# A minibinder on the strands of a MaoC-like protein

The starting design was a 75-residue minibinder modelled against a MaoC-like domain-containing protein from Alphaproteobacteria.

Target: MIHVERPELLVDHVNAVVTSPTQIIVDDAMIDAFTEISRDPQWIHSSAAKPRTVPGNLLIALVPRLLRECVVVDRYSRCLTVKYENIRFKKPVVSGDTLGLAATIVDVRTRFGATFVTVSINLINQANGDEVVQAVVTDCYEAEELGT

Starting binder: SKFLREYMKLPPFHRRIFKRGARVIGKRIEAELGEEAEQRPRRIRKFDGQGKELLDLTFKNKEEFRQFVKEIEAQ

Predicted structure:
Amino acid sequence: MIHVERPELLVDHVNAVVTSPTQIIVDDAMIDAFTEISRDPQWIHSSAAKPRTVPGNLLIALVPRLLRECVVVDRYSRCLTVKYENIRFKKPVVSGDTLGLAATIVDVRTRFGATFVTVSINLINQANGDEVVQAVVTDCYEAEELGT
Amino acid sequence: SKFLREYMKLPPFHRRIFKRGARVIGKRIEAELGEEAEQRPRRIRKFDGQGKELLDLTFKNKEEFRQFVKEIEAQ
């Protein structure tokens, strides 16, 4: 975990490598809930499939939850993800797999009360250490209004 | 090297993660052109999930970091 009071202080952690404190089990209930929203009826995601393959977009949806555990900022007004780049689905993930996140802060830039934080991420299958997803995420933290 | 010795003190899981991180950092550092970028010191750190600092290495220039990456890739 990297923990800073304000987003601009993340500049001191460029080139830091961090692992998430928690992991996520991707189970049938999670896949069911996601496919209910996505309406993507591929047979490999069906509850009848053995093994049941986790949709790649579900894996991406789990990134913010784990990334927020890796990079903790105490004070900001809002944070919006501005882009994902270079998304690679490297290995299949099946129902019952346990995933953690590895994050590397690669760039931090502050302009006009906004701090842009670019992080290289890897979702890791905890059973075998396999990198299952790789991507680059840029978040924009807006500063709190100063109370002067 | 002294950097390799420190890297090898990491538990195997963290060593694997750090090696991947070092590759990511290396690609971005190599894209930085010019003599200032070549000579700039580089600091690279590793943390666990609880915020403990497991590794803190400072390379005096890009070449010293290159040599480190070659060493850990050979592991």

The binder laid its strand alongside a target strand, Arg45 and Phe47 making backbone hydrogen bonds to the target's Asn15 and Val17. In the following loop, Asp48 and Gly49 bonded to the backbone of target Met1. The binder's helix 2 lay across the neighbouring strands, with Ile17, Phe18, Val24, Ile25 and Arg28 packed against them and Arg20 paired with target Glu131.

All structures and effects on binding here were computed by a prediction model, not measured at the bench. Every mutation was in the binder, and each mutant was compared with the template, the best design up to that point.

## The binder's strand and its surroundings

The first mutant, p.Lys60Asn, changed a loop residue with no steady hold on the target. It ranked about the same. Asn60 made no lasting contact either, which probably explains the indifference.

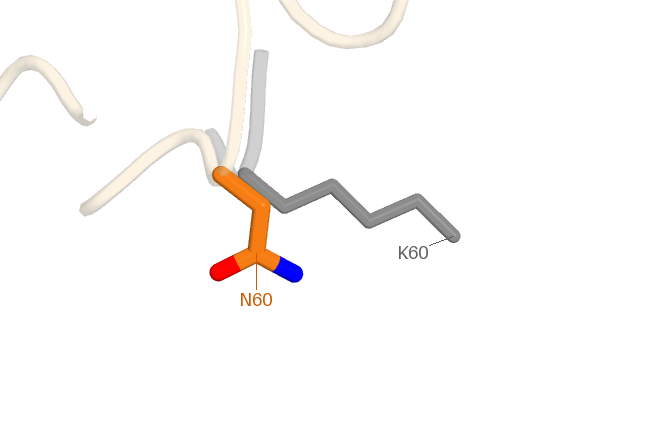
The site of p.Lys60Asn, with the old side chain gray and the new one orange; target residues, blue in these close-ups, are too distant to appear. Dashes in these pictures mark polar contacts in a single prediction; the discussion ignores those that don't recur across predictions.

In p.Asp48Leu, leucine replaced the loop aspartate whose backbone bonded to target Met1. Predicted binding was far weaker, and the mutant could not be placed on the target with confidence. Aspartate often steadies turns by bonding to nearby backbone, and this loop may have depended on that.

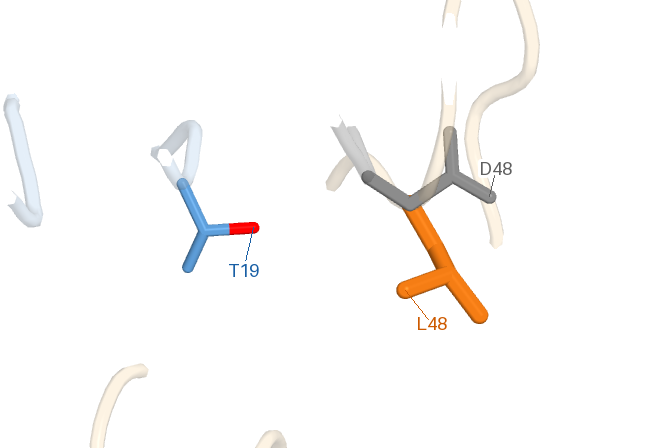
The p.Asp48Leu mutant laid onto the template's pose, with target Thr19.

Another mutant combined p.Asp48Val, at the same Met1-bonding position, with p.Gln50Phe, where the glutamine only grazed target Met1 and Pro21. It ranked worse. Phe50 packed against both, and binder Arg43 gained a bond to the target's Asn15 backbone, but Val48 lost the Met1 bond and binder Arg20 came near the like-charged target Lys90. Losing the aspartate was a plausible cause, though the mutations were not separated.

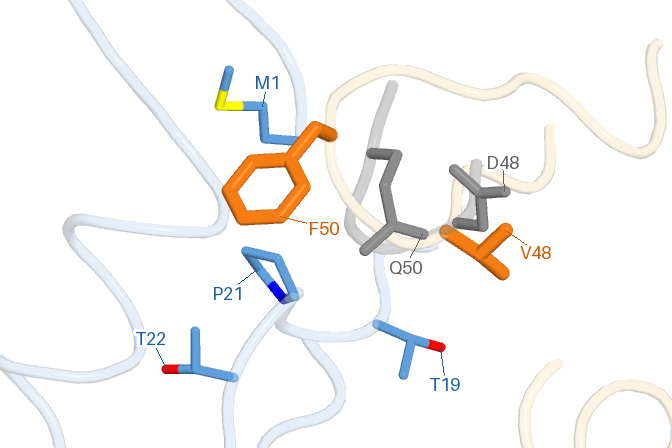
p.Asp48Val and p.Gln50Phe, with target Met1, Thr19, Pro21 and Thr22.

Next came p.Arg28Phe with p.Gly49Asp. The arginine had rested on target Val106, and the glycine had bonded to the Met1 backbone. The pair ranked far worse. Phe28 still lay on Val106, whereas Asp49 gave up the Met1 bond and only brushed target Thr19, Ser20 and Pro21. That cast suspicion on the loop, although this mutant alone could not assign blame.

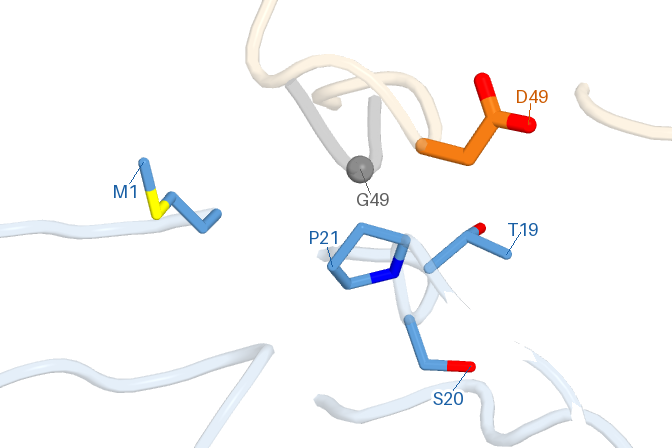
p.Gly49Asp in the double mutant, with target Met1, Thr19, Ser20 and Pro21.

On the binder's strand, p.Lys46Arg exchanged a lysine lying against target Val17. Predicted binding was weaker. Arg46 kept both the charge and the packing, so the contacts did not explain the loss.

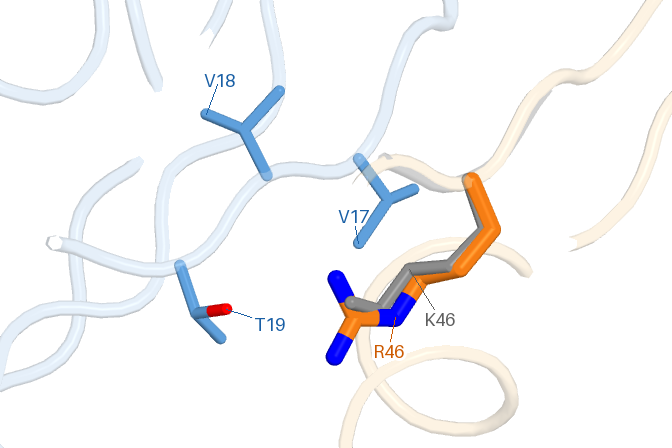
p.Lys46Arg, with target Val17, Val18 and Thr19.

## Helix 2 and the flanking contacts

The mutation p.Arg16Ser shortened a helix residue that just reached target Gly129. The ranking held about level. Ser16 had no steady partner, suggesting that the arginine's glancing touch had contributed little.

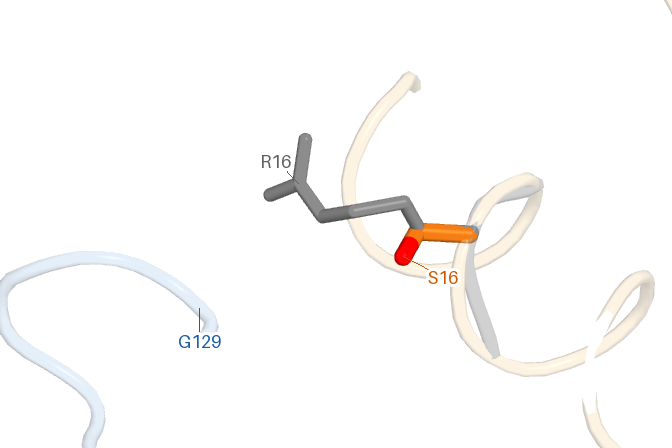
p.Arg16Ser, with target Gly129.

One mutant carried both p.Phe13Tyr and p.Arg45Ile. Phe13 had skimmed target Thr19, Ile124 and Gln126, while Arg45 had packed on target Ala16 and bonded to the backbones of Asn15 and Val17. This mutant ranked worse. Tyr13 gained a hydrogen bond to Gln126, but Ile45 kept only the Val17 bond. Binder Phe18 also left Val17, and Arg20 approached target Lys90. Frayed strand pairing may have outweighed the new bond, but neither mutation was tested alone.

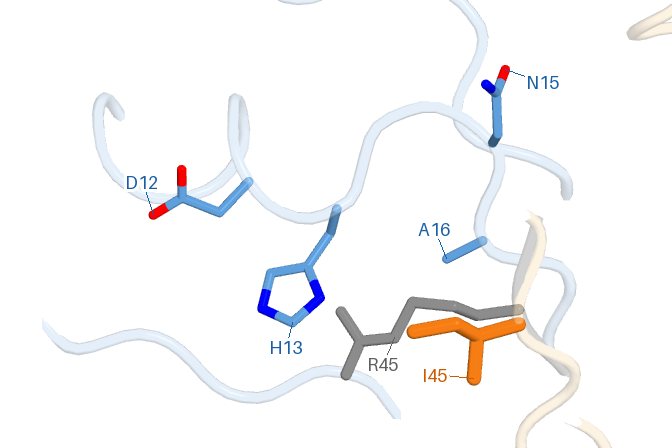
p.Arg45Ile, with target Asp12, His13, Asn15 and Ala16.

With p.Gln50Glu, a negative charge entered the loop where the glutamine had lightly touched target Met1 and Pro21. Predicted binding was essentially unchanged. Glu50 grazed the same residues, apparently too peripheral for its charge to matter.

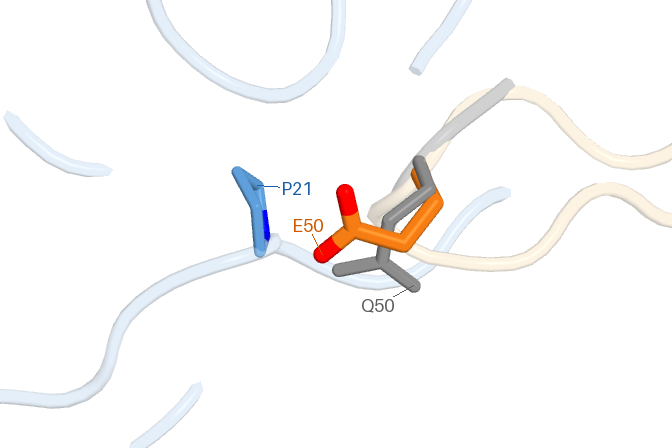
p.Gln50Glu, with target Pro21.

The mutation p.Arg20Phe removed the arginine that formed a salt bridge with target Glu131 and a hydrogen bond to the Gly129 backbone. It ranked about even with the template. Phe20 packed against target Asn122, Ile124 and Glu131, while binder Phe13 and Arg16 settled onto target Gln126 and Gly129, respectively. Packing seemed to compensate for the lost polar bonds.

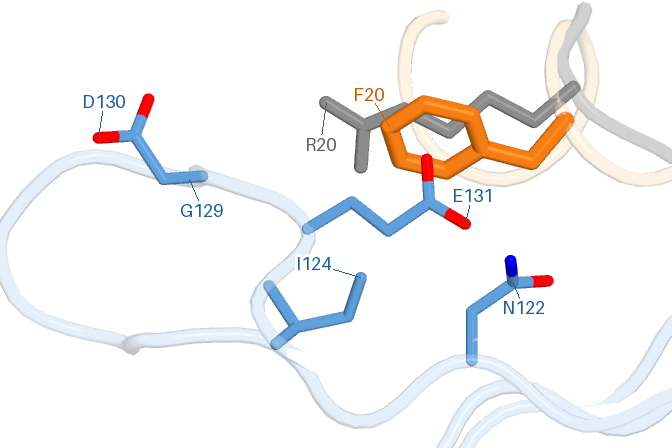
p.Arg20Phe, with target Asn122, Ile124, Gly129, Asp130 and Glu131.

In p.Arg20Lys, the same partner of Gly129 and Glu131 became a lysine. The ranking scarcely moved. Lys20 packed on Glu131 and kept the salt bridge without bonding to Gly129, so that bond looked dispensable.

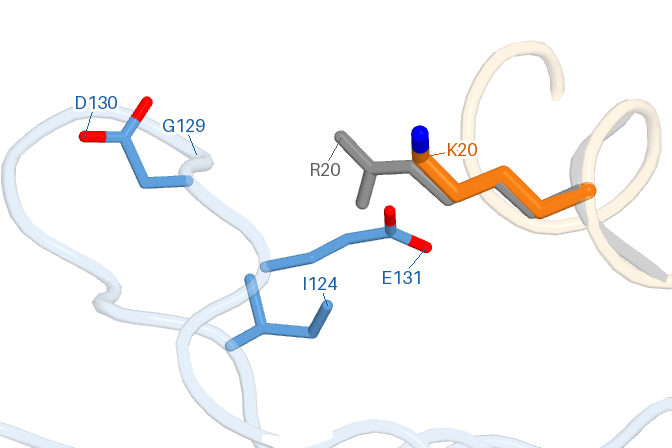
p.Arg20Lys, with target Ile124, Gly129, Asp130 and Glu131.

The pair p.Arg16His and p.Phe18Gln altered the helix residues that grazed target Gly129 and packed on target Val17, respectively. Predicted binding stayed much the same. His16 bonded to the Gly129 backbone and Gln18 still lay against Val17, but binder Arg45 lost its bond to target Asn15 and Arg20 neared target Lys90. Gains and losses may have cancelled.

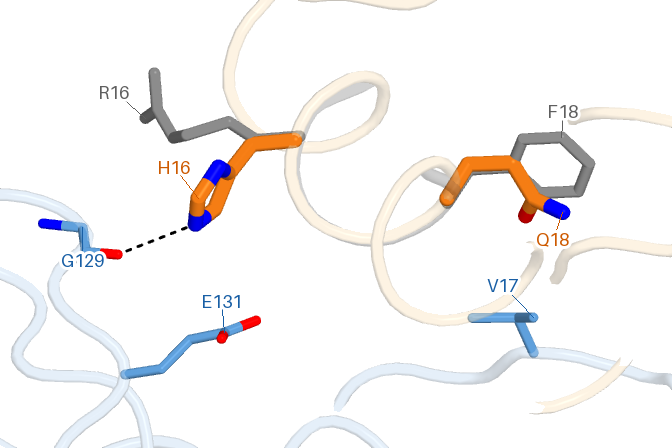
p.Arg16His and p.Phe18Gln, with target Val17, Gly129 and Glu131.

## The contacts around target Met1, Thr19 and Glu131

The mutation p.Gly49Asp returned on its own, again replacing the glycine bonded to target Met1. The mutant ranked far worse. Asp49 packed on target Pro21 and lost the Met1 bond, and this change was evidently enough to account for the earlier result with p.Arg28Phe. Glycine can adopt backbone angles that strain other residues, and the turn may have needed that freedom.

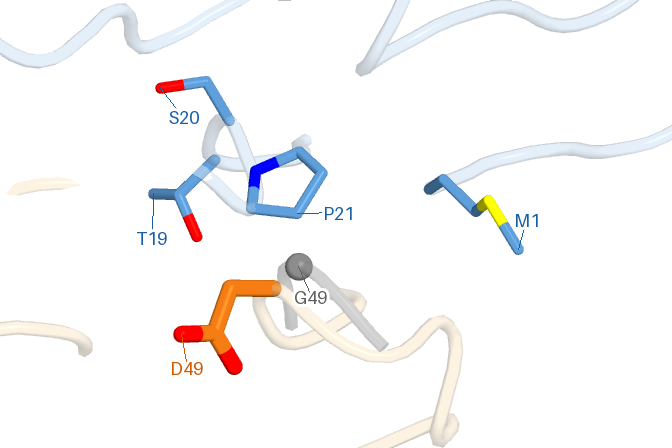
p.Gly49Asp alone, with target Met1, Thr19, Ser20 and Pro21.

Then p.Arg20Ile was paired with p.Gln39Asn. The arginine had engaged target Gly129 and Glu131, while Gln39, in helix 3, had no steady target contact. Predicted binding was stronger, and this mutant became the template, carrying both mutations forward. Ile20 packed on Glu131, and binder Phe13, Arg16 and Val24 gained packing on target Gln126, Gly129 and Thr104, respectively. Asn39 stayed clear of the target. A compact isoleucine may have seated the helix more snugly, although phenylalanine had brought similar contacts without benefit, and a contribution from Asn39 could not be excluded.

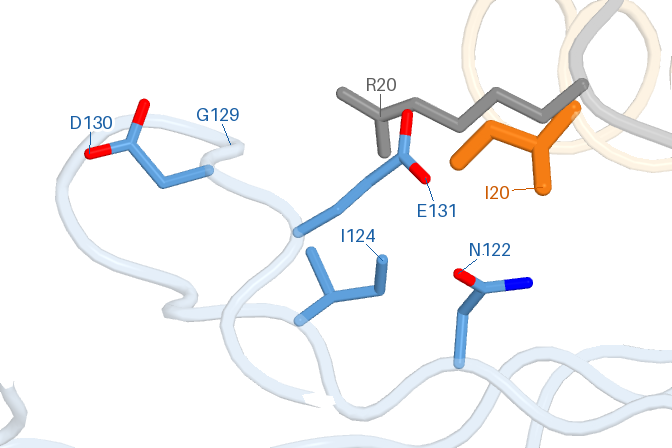
p.Arg20Ile, with target Asn122, Ile124, Gly129, Asp130 and Glu131.

On this template, p.Asp48Glu lengthened the loop residue bonded to target Met1 while keeping its charge. It ranked worse. The backbone bond survived and Gly49 regained its own bond to Met1, but binder Phe18 slipped off target Val17. Taken with the leucine and valine mutants, this suggested that aspartate's short, polar shape mattered beyond its charge.

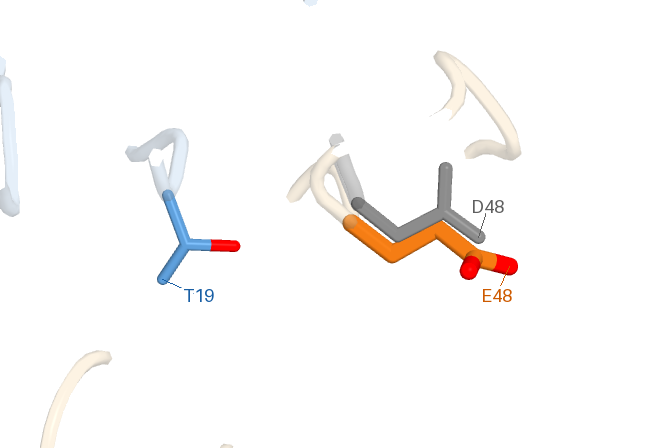
p.Asp48Glu, with target Thr19.

The mutation p.Gln50Glu was repeated in the new background, where the glutamine still skimmed target Met1 and Pro21. There was no appreciable change in rank. Glu50 brushed only Met1, again consistent with a peripheral role.

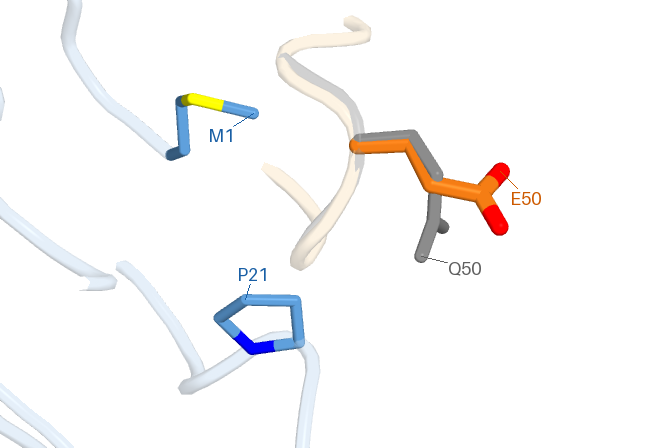
p.Gln50Glu on the updated template, with target Met1 and Pro21.

In helix 2, p.His14Glu replaced a histidine in faint contact with target Thr19. The mutant ranked better and became the template. Glu14 hydrogen-bonded to Thr19, as did binder Lys46 and the backbone of Phe47, while binder Ile17 stopped packing there. The carboxylate suited the threonine's hydroxyl and may have helped organize a polar network that extended the strand pairing.

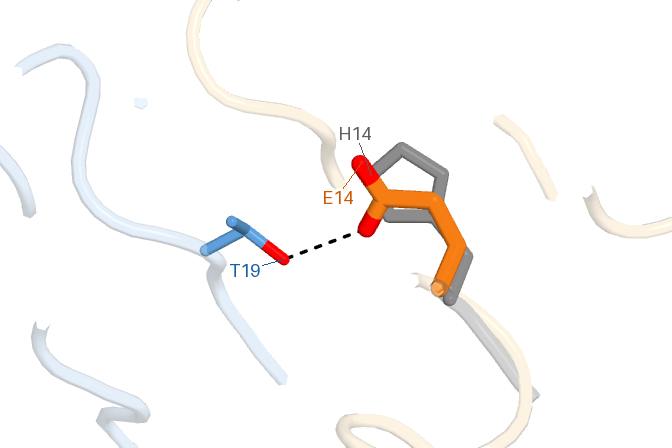
p.His14Glu, with target Thr19.

## The whole interface

The best design overall carried p.His14Glu, p.Arg20Ile and p.Gln39Asn. It ranked far better than the start, and its interface was predicted with confidence.

Final binder: SKFLREYMKLPPFERRIFKIGARVIGKRIEAELGEEAENRPRRIRKFDGQGKELLDLTFKNKEEFRQFVKEIEAQ

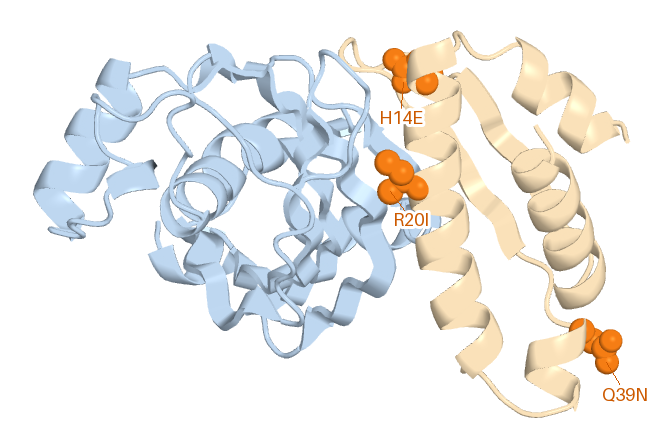
The final complex, with the target pale blue, the binder pale orange and the mutated side chains as orange spheres.

The predictions favored a binder strand paired with the target's Asn15, Val17 and Thr19 through Arg45 and Phe47, with the latter's ring against target Ile2, His13, Ala16 and Val18. Across the adjoining strands, they kept nonpolar Phe13, Ile17, Val24 and Ile25 over the surface formed by target Ala102, Thr104, Ser120 and Ile124, though these residues were not varied individually.

At binder position 14, they favored glutamate as a hydrogen-bond partner for target Thr19. Position 20 needed no positive charge: isoleucine, introduced together with Asn39, packed on target Asn122 and Glu131, and binder Arg23 supplied the salt bridge in the final model. Positions 16, 50 and 60 tolerated the polar replacements tried.

The changes to avoid lay in the binder's strand and the loop beside target Met1. The predictions favored keeping lysine at 46, aspartate at 48 and glycine at 49, with even conservative swaps at the first two weakening predicted binding.